# Fitting a nanobody to S-protein homolog 4

A surface that mixes exposed hydrophobic side chains with charges of both signs poses a chemical problem: a binder must cover the greasy groups while leaving each charge a partner or access to water. S-protein homolog 4 from Arabidopsis thaliana presents such a surface to the nanobody considered here. All structures and binding effects are computed rather than measured, and may be mistaken.

Target sequence: QVKPGSDLKWSTLKSVVTITNRLGDGSTLKLHCKSADDDLGLKILAPNGSWSFKFRPSIVPGVTLFFCHFTWPGQSKWFNIYDDDRDGVRMGIPCIYCIWDIGKYGPCRFSEIDDAFNICYDWNGNRRS

Starting nanobody: DVQLVESGGGLVQAGGSLRLSCAASGFTFSSYTMYWGRQAPGKGREWVSGISRNGDKTAYAKSVKGRFTISRDNAKNTLYLQMNNLKPEDTALYYCAREGSSVIDDDYWGQGTQVTVSS

Predicted starting complex, target first:
């Protein structure tokens, strides 16, 4: 780099999303995640298979959003796998290592406090108990 | 080539106002989150304010909230910072920046414009 500013990031904080196929019926899970600026490509997860990606959230709170399309036989579902308003370090239930199990009824995120995948959402994005 | 050119700095009395501009070229301005930072002599960089690509989200450092207003005009490829009720501690080199994508790109910084606030 020879241009001013391009060697420096304002923040070095990185977050990691990990997604695991927990459909539970032997189905392969296809997923395709994007943000406004990044297309992470199609991923195909065997039962219990996982995929992770690393990223740096925007310094402007509430801007960073990764959304994913999940497909398996007969099903097509969408979920915001990272939403800075939900998952950011200054927001609700934050995560730096955002670890998700993808089940038939919706995604569940790991809670280090509870040592369990109990932060669960339905496919409409609403919190489940 | 990406260029960010700041202007509007100068010397101003405490309590006064300045409006900074940042002219952007070499990229699709409306596709990027933008922010202002500043650096006083002998001090580290301080993030000042940021704005999302379409302007619907803004944020401010605590030290400037209520006094500074960030805005953008995507038709003119220009980022602005309106600075009111200026204080001597606002004295710094002010620079605009284009935030890189979350996965691949580094941030890009302009050269800055000097703001000096006298007592």
């Amino acid at each position: 780099q020879v241009k001013p500013g391009s060697d420096l990031k304002w923040s070095t904080l990185k977050s990691v999303v990990t997604i695991t196929n927990r459909l539970g019926d032997g189905s392969t899970l296809k997923l395709h995640c994007k943000s406004a600026d990044d297309d992470l490509g199609l991923k195909i997860l065997a039962p219990n298979g996982s995929w992770s990606f690393k990223f740096r959230p925007s310094i402007v709170p509430g801007v960073t959003l990764f959304f994913c399309h999940f497909t398996w036989p007969g099903q097509s579902k969408w979920f915001n796998i990272y939403d800075d308003d939900r998952d950011g370090v200054r927001m609700g239930i934050p995560c730096i290592y955002c670890i998700w199990d993808i089940g038939k009824y919706g995604p569940c995120r790991f809670s280090e406090i509870d040592d369990a995948f109990n932060i669960c959402y339905d496919w409409n994005g609403n919190r489940r108990s | 080539d990406v260029q960010l050119v700041e202007s509007g700095g100068g010397l101003v009395q405490a309590g006064g106002s300045l409006r900074l501009s940042c002219a952007a070229s070499g990229f699709t301005f409306s596709s990027y989150t933008m922010y202002w930072g500043r650096q006083a002599p002998g001090k580290g960089r301080e993030w000042v304010s940021g704005i999302s690509r379409n302007g619907d989200k803004t944020a401010y450092a605590k030290s400037v909230k209520g006094r500074f207003t960030i805005s953008r005009d995507n038709a003119k490829n220009t980022l602005y910072l309106q600075m009111n009720n200026l204080k001597p501690e606002d004295t710094a080199l002010y620079y605009c920046a284009r935030e890189g994508s979350s996965v691949i790109d580094d941030d890009y910084w302009g050269q800055g414009t000097q703001v000096t606030v006298s007592s």

Numbering runs sequentially along each chain and follows no antibody scheme. Each variant is made from, and compared with, the baseline, meaning the best design so far.

## The CDR3 loop and the CDR2 edge

The first variant changes binder Asp105 to Trp and Tyr108 to Asn, both in CDR3. The Asp105 backbone hydrogen-bonds to target Lys9, while Tyr108 only grazes target Pro4, Gly5 and Ser6. The calculation favors the pair, which becomes the baseline. Trp105 rests against target Arg56, and Asn108 has no stable partner. An indole may suit arginine's flat guanidinium group, although neither change can be credited alone.

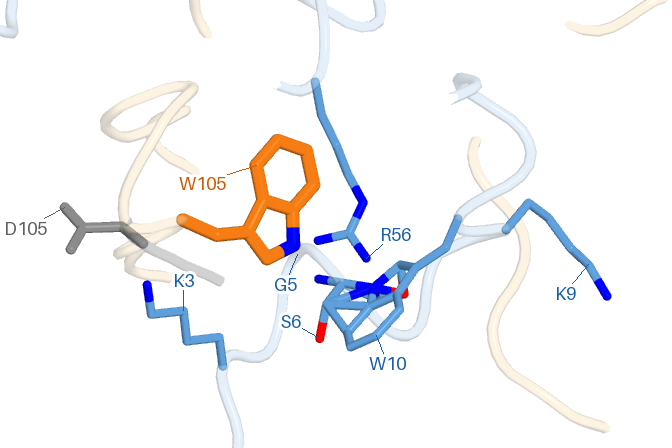
Asp105 to Trp, with the old side chain gray, the new one orange and target residues, including Lys9, Trp10 and Arg56, blue. The close-ups each come from a single predicted structure, whose polar contacts are dashed; some don't hold up in repeat predictions, and the text doesn't count them.

In CDR2, Lys57 to Leu replaces a residue that hydrogen-bonds to the backbone of target Gly62 and forms a salt bridge with target Asp85. This variant scores far below the baseline. No reliable binding arrangement emerges, suggesting that the lysine's charged tip helps position the nanobody.

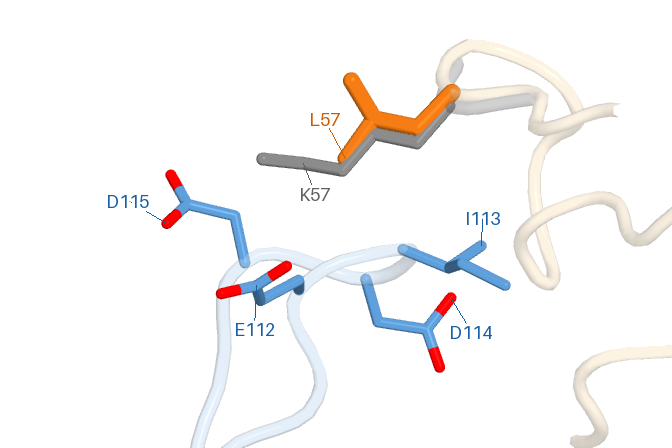
Lys57 to Leu, with the old binder overlaid on the new pose and target Glu112, Ile113, Asp114 and Asp115 shown.

Thr33 to Asp in CDR1 is combined with Trp105 to Glu. The old residues lie against target Val60 and Arg56, respectively. The modelled interface deteriorates sharply. Glu105 forms salt bridges with target Lys14 and Arg56, but Asp33 gives up the Val60 contact and binder Val103 leaves target Phe66. New ion pairs apparently fail to repay the lost hydrophobic packing.

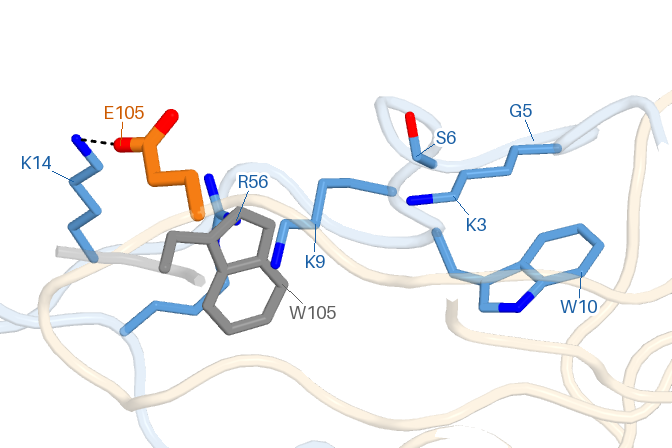
Trp105 to Glu among target residues including Lys9, Lys14 and Arg56.

Ile51 to Phe in CDR2 and Ile104 to Tyr in CDR3 enlarge two side chains. Ile51 just brushes target Val60, and Ile104 has no consistent contact. The variant scores level with the baseline and is not kept. Phe51 and Tyr104 scarcely reach target Val60 and Asp38, respectively, so the added bulk probably buries little surface.

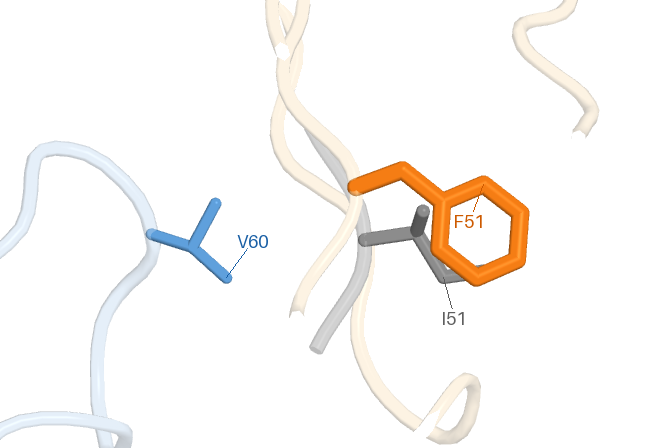
Ile51 to Phe beside target Val60.

Binder Trp105 to Glu is next made alone, removing the ring that lies on target Arg56. The calculation disfavors it. The nanobody shifts, Glu105 hydrogen-bonds to Arg56 through its own backbone, and CDR3 loses the Ser101 bond to target Asp38 and the Val103 contact with target Phe66. Opposite charge seems a poor substitute for packing here.

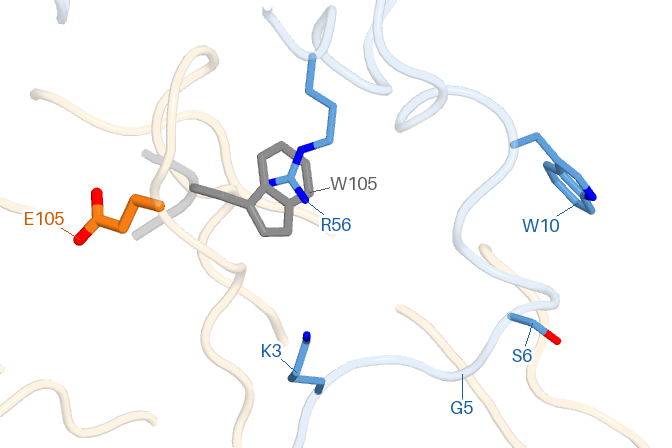
Trp105 to Glu, with target residues including Lys3, Trp10 and Arg56.

Another CDR3 variant pairs Glu99 to Phe with Ser102 to Gly. Glu99 hydrogen-bonds to target Ser58 and the backbone of target Ile59, while Ser102 bonds backbone to backbone with target Arg56. The result falls far below the baseline. In a shifted pose, Phe99 contacts target Trp10, Arg56 and Ile59, and Gly102 keeps the backbone bond. Losing glutamate's directional hydrogen bonds is a plausible cause, though that change is not isolated.

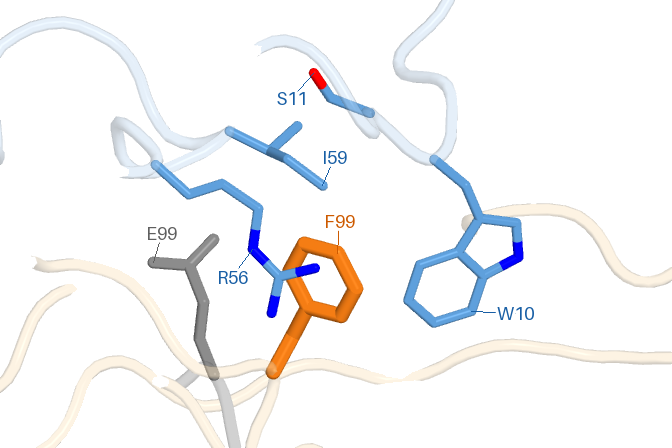
Glu99 to Phe near target Trp10, Arg56 and Ile59, with the old binder overlaid on the new pose.

## CDR1 and target Ile59

Binder Tyr35 to Met exchanges a ring that only skims target Leu8 and Ile59 for a flexible chain. The modelled interface improves slightly, and Met35 joins the baseline. It settles against Ile59, probably because methionine can bend to fit a branched hydrophobic neighbor. Elsewhere, binder Ser102 gains contact with target Phe66, and binder Asp107 forms a salt bridge with target Arg56.

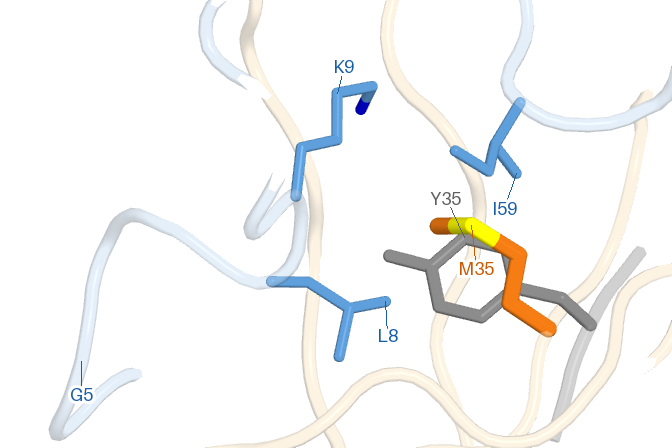
Tyr35 to Met, with target Gly5, Leu8, Lys9 and Ile59.

## CDR3 around target Arg56

Binder Ser102 to Gly now stands alone. The serine hydrogen-bonds to the backbone of target Arg56 and touches target Phe66. The calculation is about indifferent, so serine stays. Glycine preserves the bond between backbones, which may explain the tolerance. Binder Met35 and Lys57 also lose contacts while binder Glu46 gains a salt bridge to target Lys9, so compensation is possible.

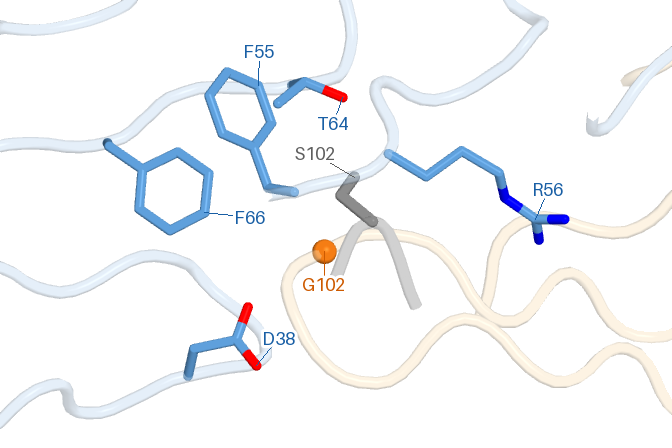
Ser102 to Gly, with target residues including Phe55, Arg56 and Phe66.

Tyr32 to Asn in CDR1 accompanies Trp105 to Glu. Tyr32 lightly touches target Asp37, and Trp105 in this baseline lies against target Lys14, Phe55 and Arg56. The pair scores below the baseline. Asn32 finds no lasting contact, and Glu105 offers only a backbone hydrogen bond to target Lys9. Lost tryptophan packing is a likely cost, consistent with the single change.

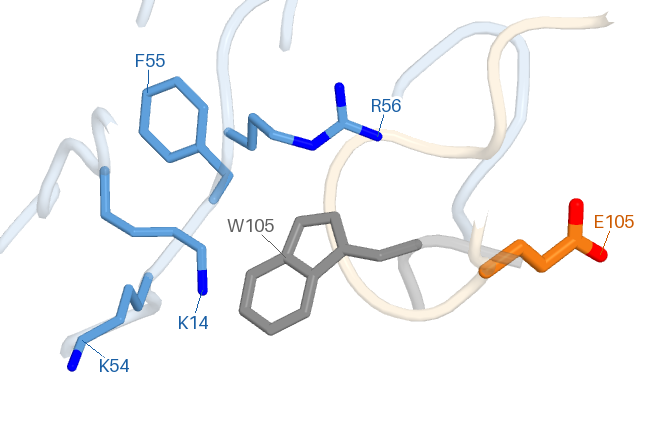
Trp105 to Glu near target Lys14, Lys54, Phe55 and Arg56.

Binder Trp105 to Pro replaces the same broadly packed ring, while Asn108 to Tyr restores the starting residue at a position now lacking a partner. The calculation slightly favors this variant, and both changes are carried forward. Pro105 keeps contact with target Arg56, and Tyr108 leans on and hydrogen-bonds to target Gln1. Proline may stiffen the loop usefully, but the gain could equally come from tyrosine.

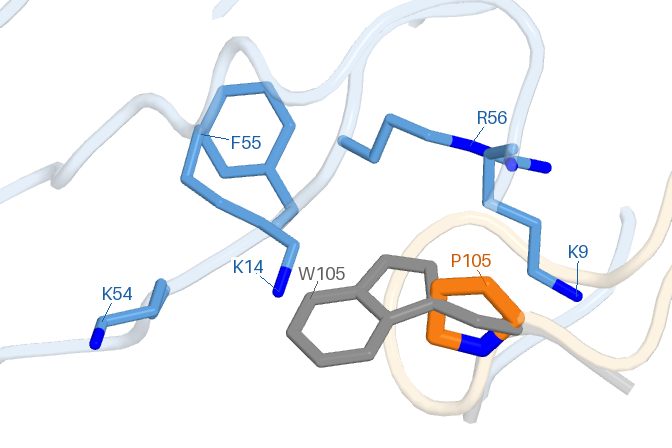
Trp105 to Pro, with target residues including Lys14, Phe55 and Arg56.

## CDR2 and the target loop around Gly62

Binder Lys57 to Tyr is made with Ala59 to Val. Lys57 lies along target Gly62 and Val63 and pairs with target Asp85, while Ala59 touches target Val60. The modelled interface deteriorates greatly. Val59 contacts target Val60 and Pro61, but Tyr57 makes only glancing contacts, and binder Arg53 loses its salt bridge to target Asp37. As with leucine, removing the charge at 57 is the probable cost, although valine may contribute.

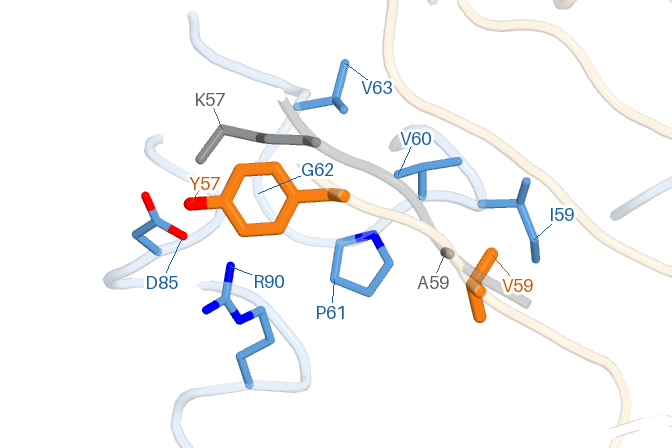
Lys57 to Tyr and Ala59 to Val, with target residues including Val60, Pro61 and Asp85.

## CDR3 along target Asp38, Arg56 and Phe66

Ser101 to Asn and Ser102 to Trp alter adjacent binder residues. Ser101 hydrogen-bonds to target Asp38, and Ser102 engages target Phe66 and the Arg56 backbone. This combination is disfavored by the calculation. Trp102 spreads over target Asp38, Leu40 and Phe53 through Phe55, but the serines' original hydrogen bonds disappear, as does the packing of binder Val103. The large ring seems to gain its contacts by displacing the loop.

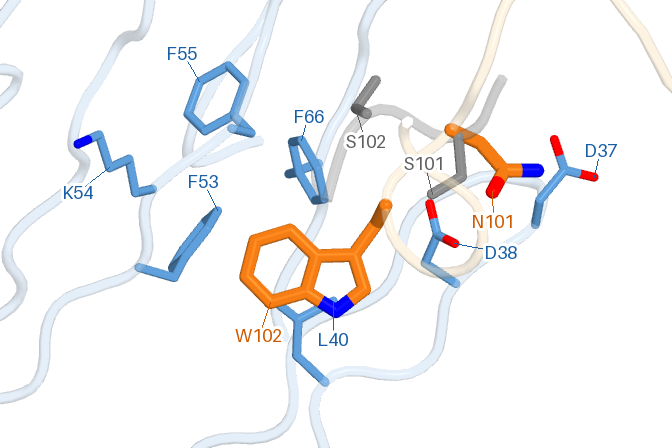
Ser101 to Asn and Ser102 to Trp, with target residues including Asp38, Leu40, Phe55 and Phe66.

Binder Pro105 to Gln puts a flexible polar chain in place of the ring touching target Arg56. It scores below the baseline. Gln105 makes a backbone hydrogen bond to target Lys9 instead, and binder Met35 leaves target Ile59. Either proline's packing or its rigidity may be missed.

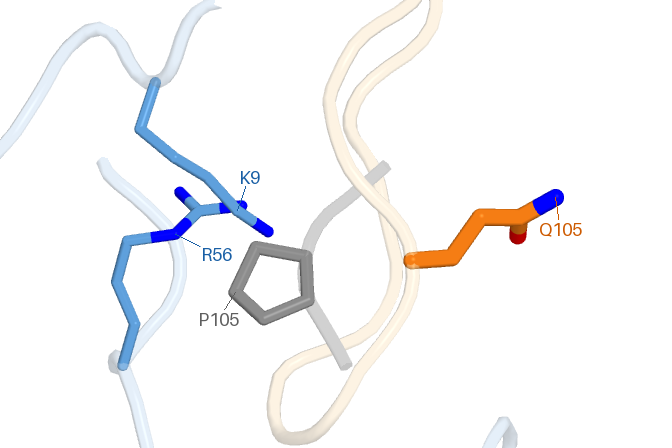
Pro105 to Gln beside target Lys9 and Arg56.

Binder Ser102 to Gly is repeated on the Pro105 baseline, where serine still meets target Phe66 and the Arg56 backbone. Here the modelled interface deteriorates. The bond between backbones survives, but serine's other contacts go, and binder Ser101 loses its bond to target Asp38. The differing outcomes suggest that tolerance of glycine depends on the surrounding loop.

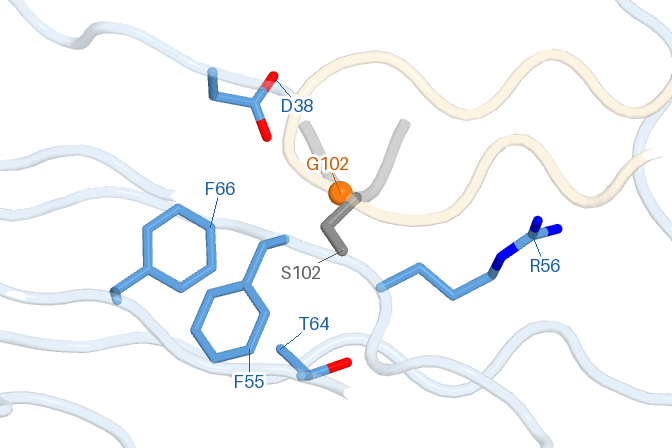
Ser102 to Gly among target residues including Asp38, Arg56 and Phe66.

Binder Pro105 to Asp returns the starting residue to the position resting on target Arg56. The calculation disfavors the reversion. Asp105 bonds through its backbone to target Lys9, and the salt bridge from binder Asp107 to Arg56 is lost. As with glutamate and glutamine, a polar side chain appears less suitable here than a largely nonpolar ring.

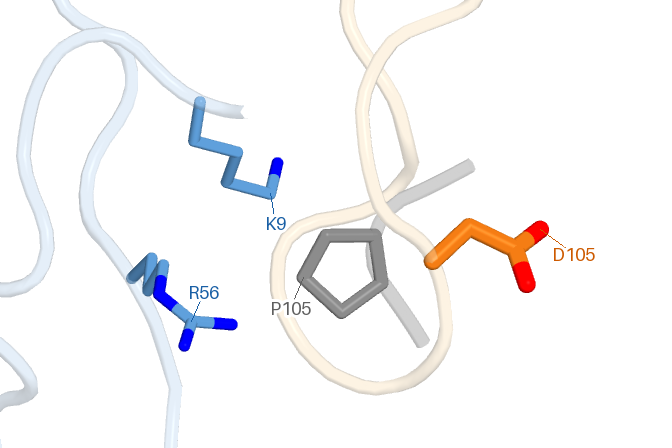
Pro105 to Asp beside target Lys9 and Arg56.

Binder Val103 to Ile adds one carbon to a side chain touching target Asp38 and Phe66. The variant scores above the baseline and replaces it. Ile103 retains both contacts and also reaches target Leu40, probably filling a little more hydrophobic space without disturbing its neighbors.

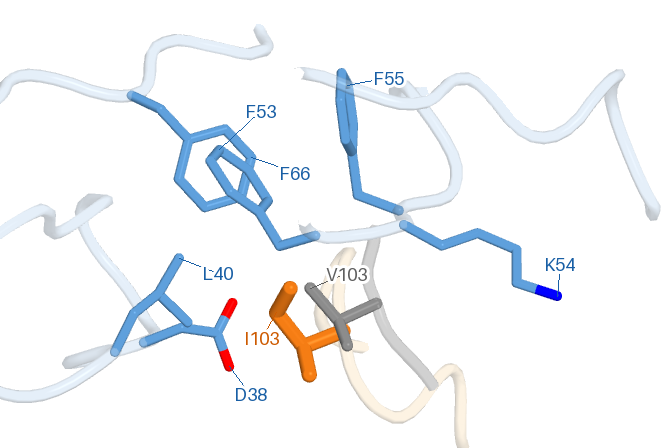
Val103 to Ile, with target residues including Asp38, Leu40 and Phe66.

## The whole interface

The best design carries Tyr35 to Met, Val103 to Ile and Asp105 to Pro. It scores far above the starting nanobody, and its interface is predicted with confidence.

Final sequence: DVQLVESGGGLVQAGGSLRLSCAASGFTFSSYTMMWGRQAPGKGREWVSGISRNGDKTAYAKSVKGRFTISRDNAKNTLYLQMNNLKPEDTALYYCAREGSSIIPDDYWGQGTQVTVSS

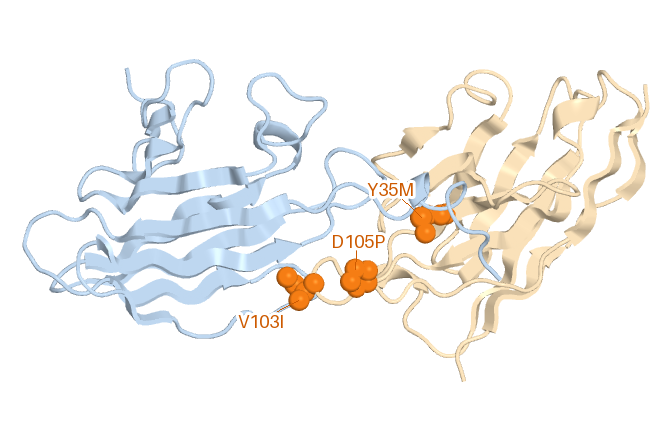
The final complex, with the target pale blue, the binder pale orange and side chains that differ from the start as orange spheres.

The predictions favor a binder that covers the target's hydrophobic patches with modest side chains: isoleucine at 103 against target Leu40 and Phe66, threonine at 33 against target Val60 and, by a slight margin, methionine at 35 against target Ile59. The unchanged framework residues Arg45, Trp47, Tyr95 and Trp109 surround target Trp10. At binder position 105, proline or tryptophan suits target Arg56, with binder Asp107 supplying the countercharge.

The favored designs also keep their polar anchors: Lys57 for target Asp85, Glu99 for target Ser58 and Ile59, Ser101 for target Asp38, and Ser102 for the target Arg56 backbone, although the evidence for binder positions 33, 99 and 101 comes only from paired changes. The calculations argue against removing the charge at 57, placing Asp, Glu or Gln at 105, and adding aromatic bulk at the expense of established hydrogen bonds.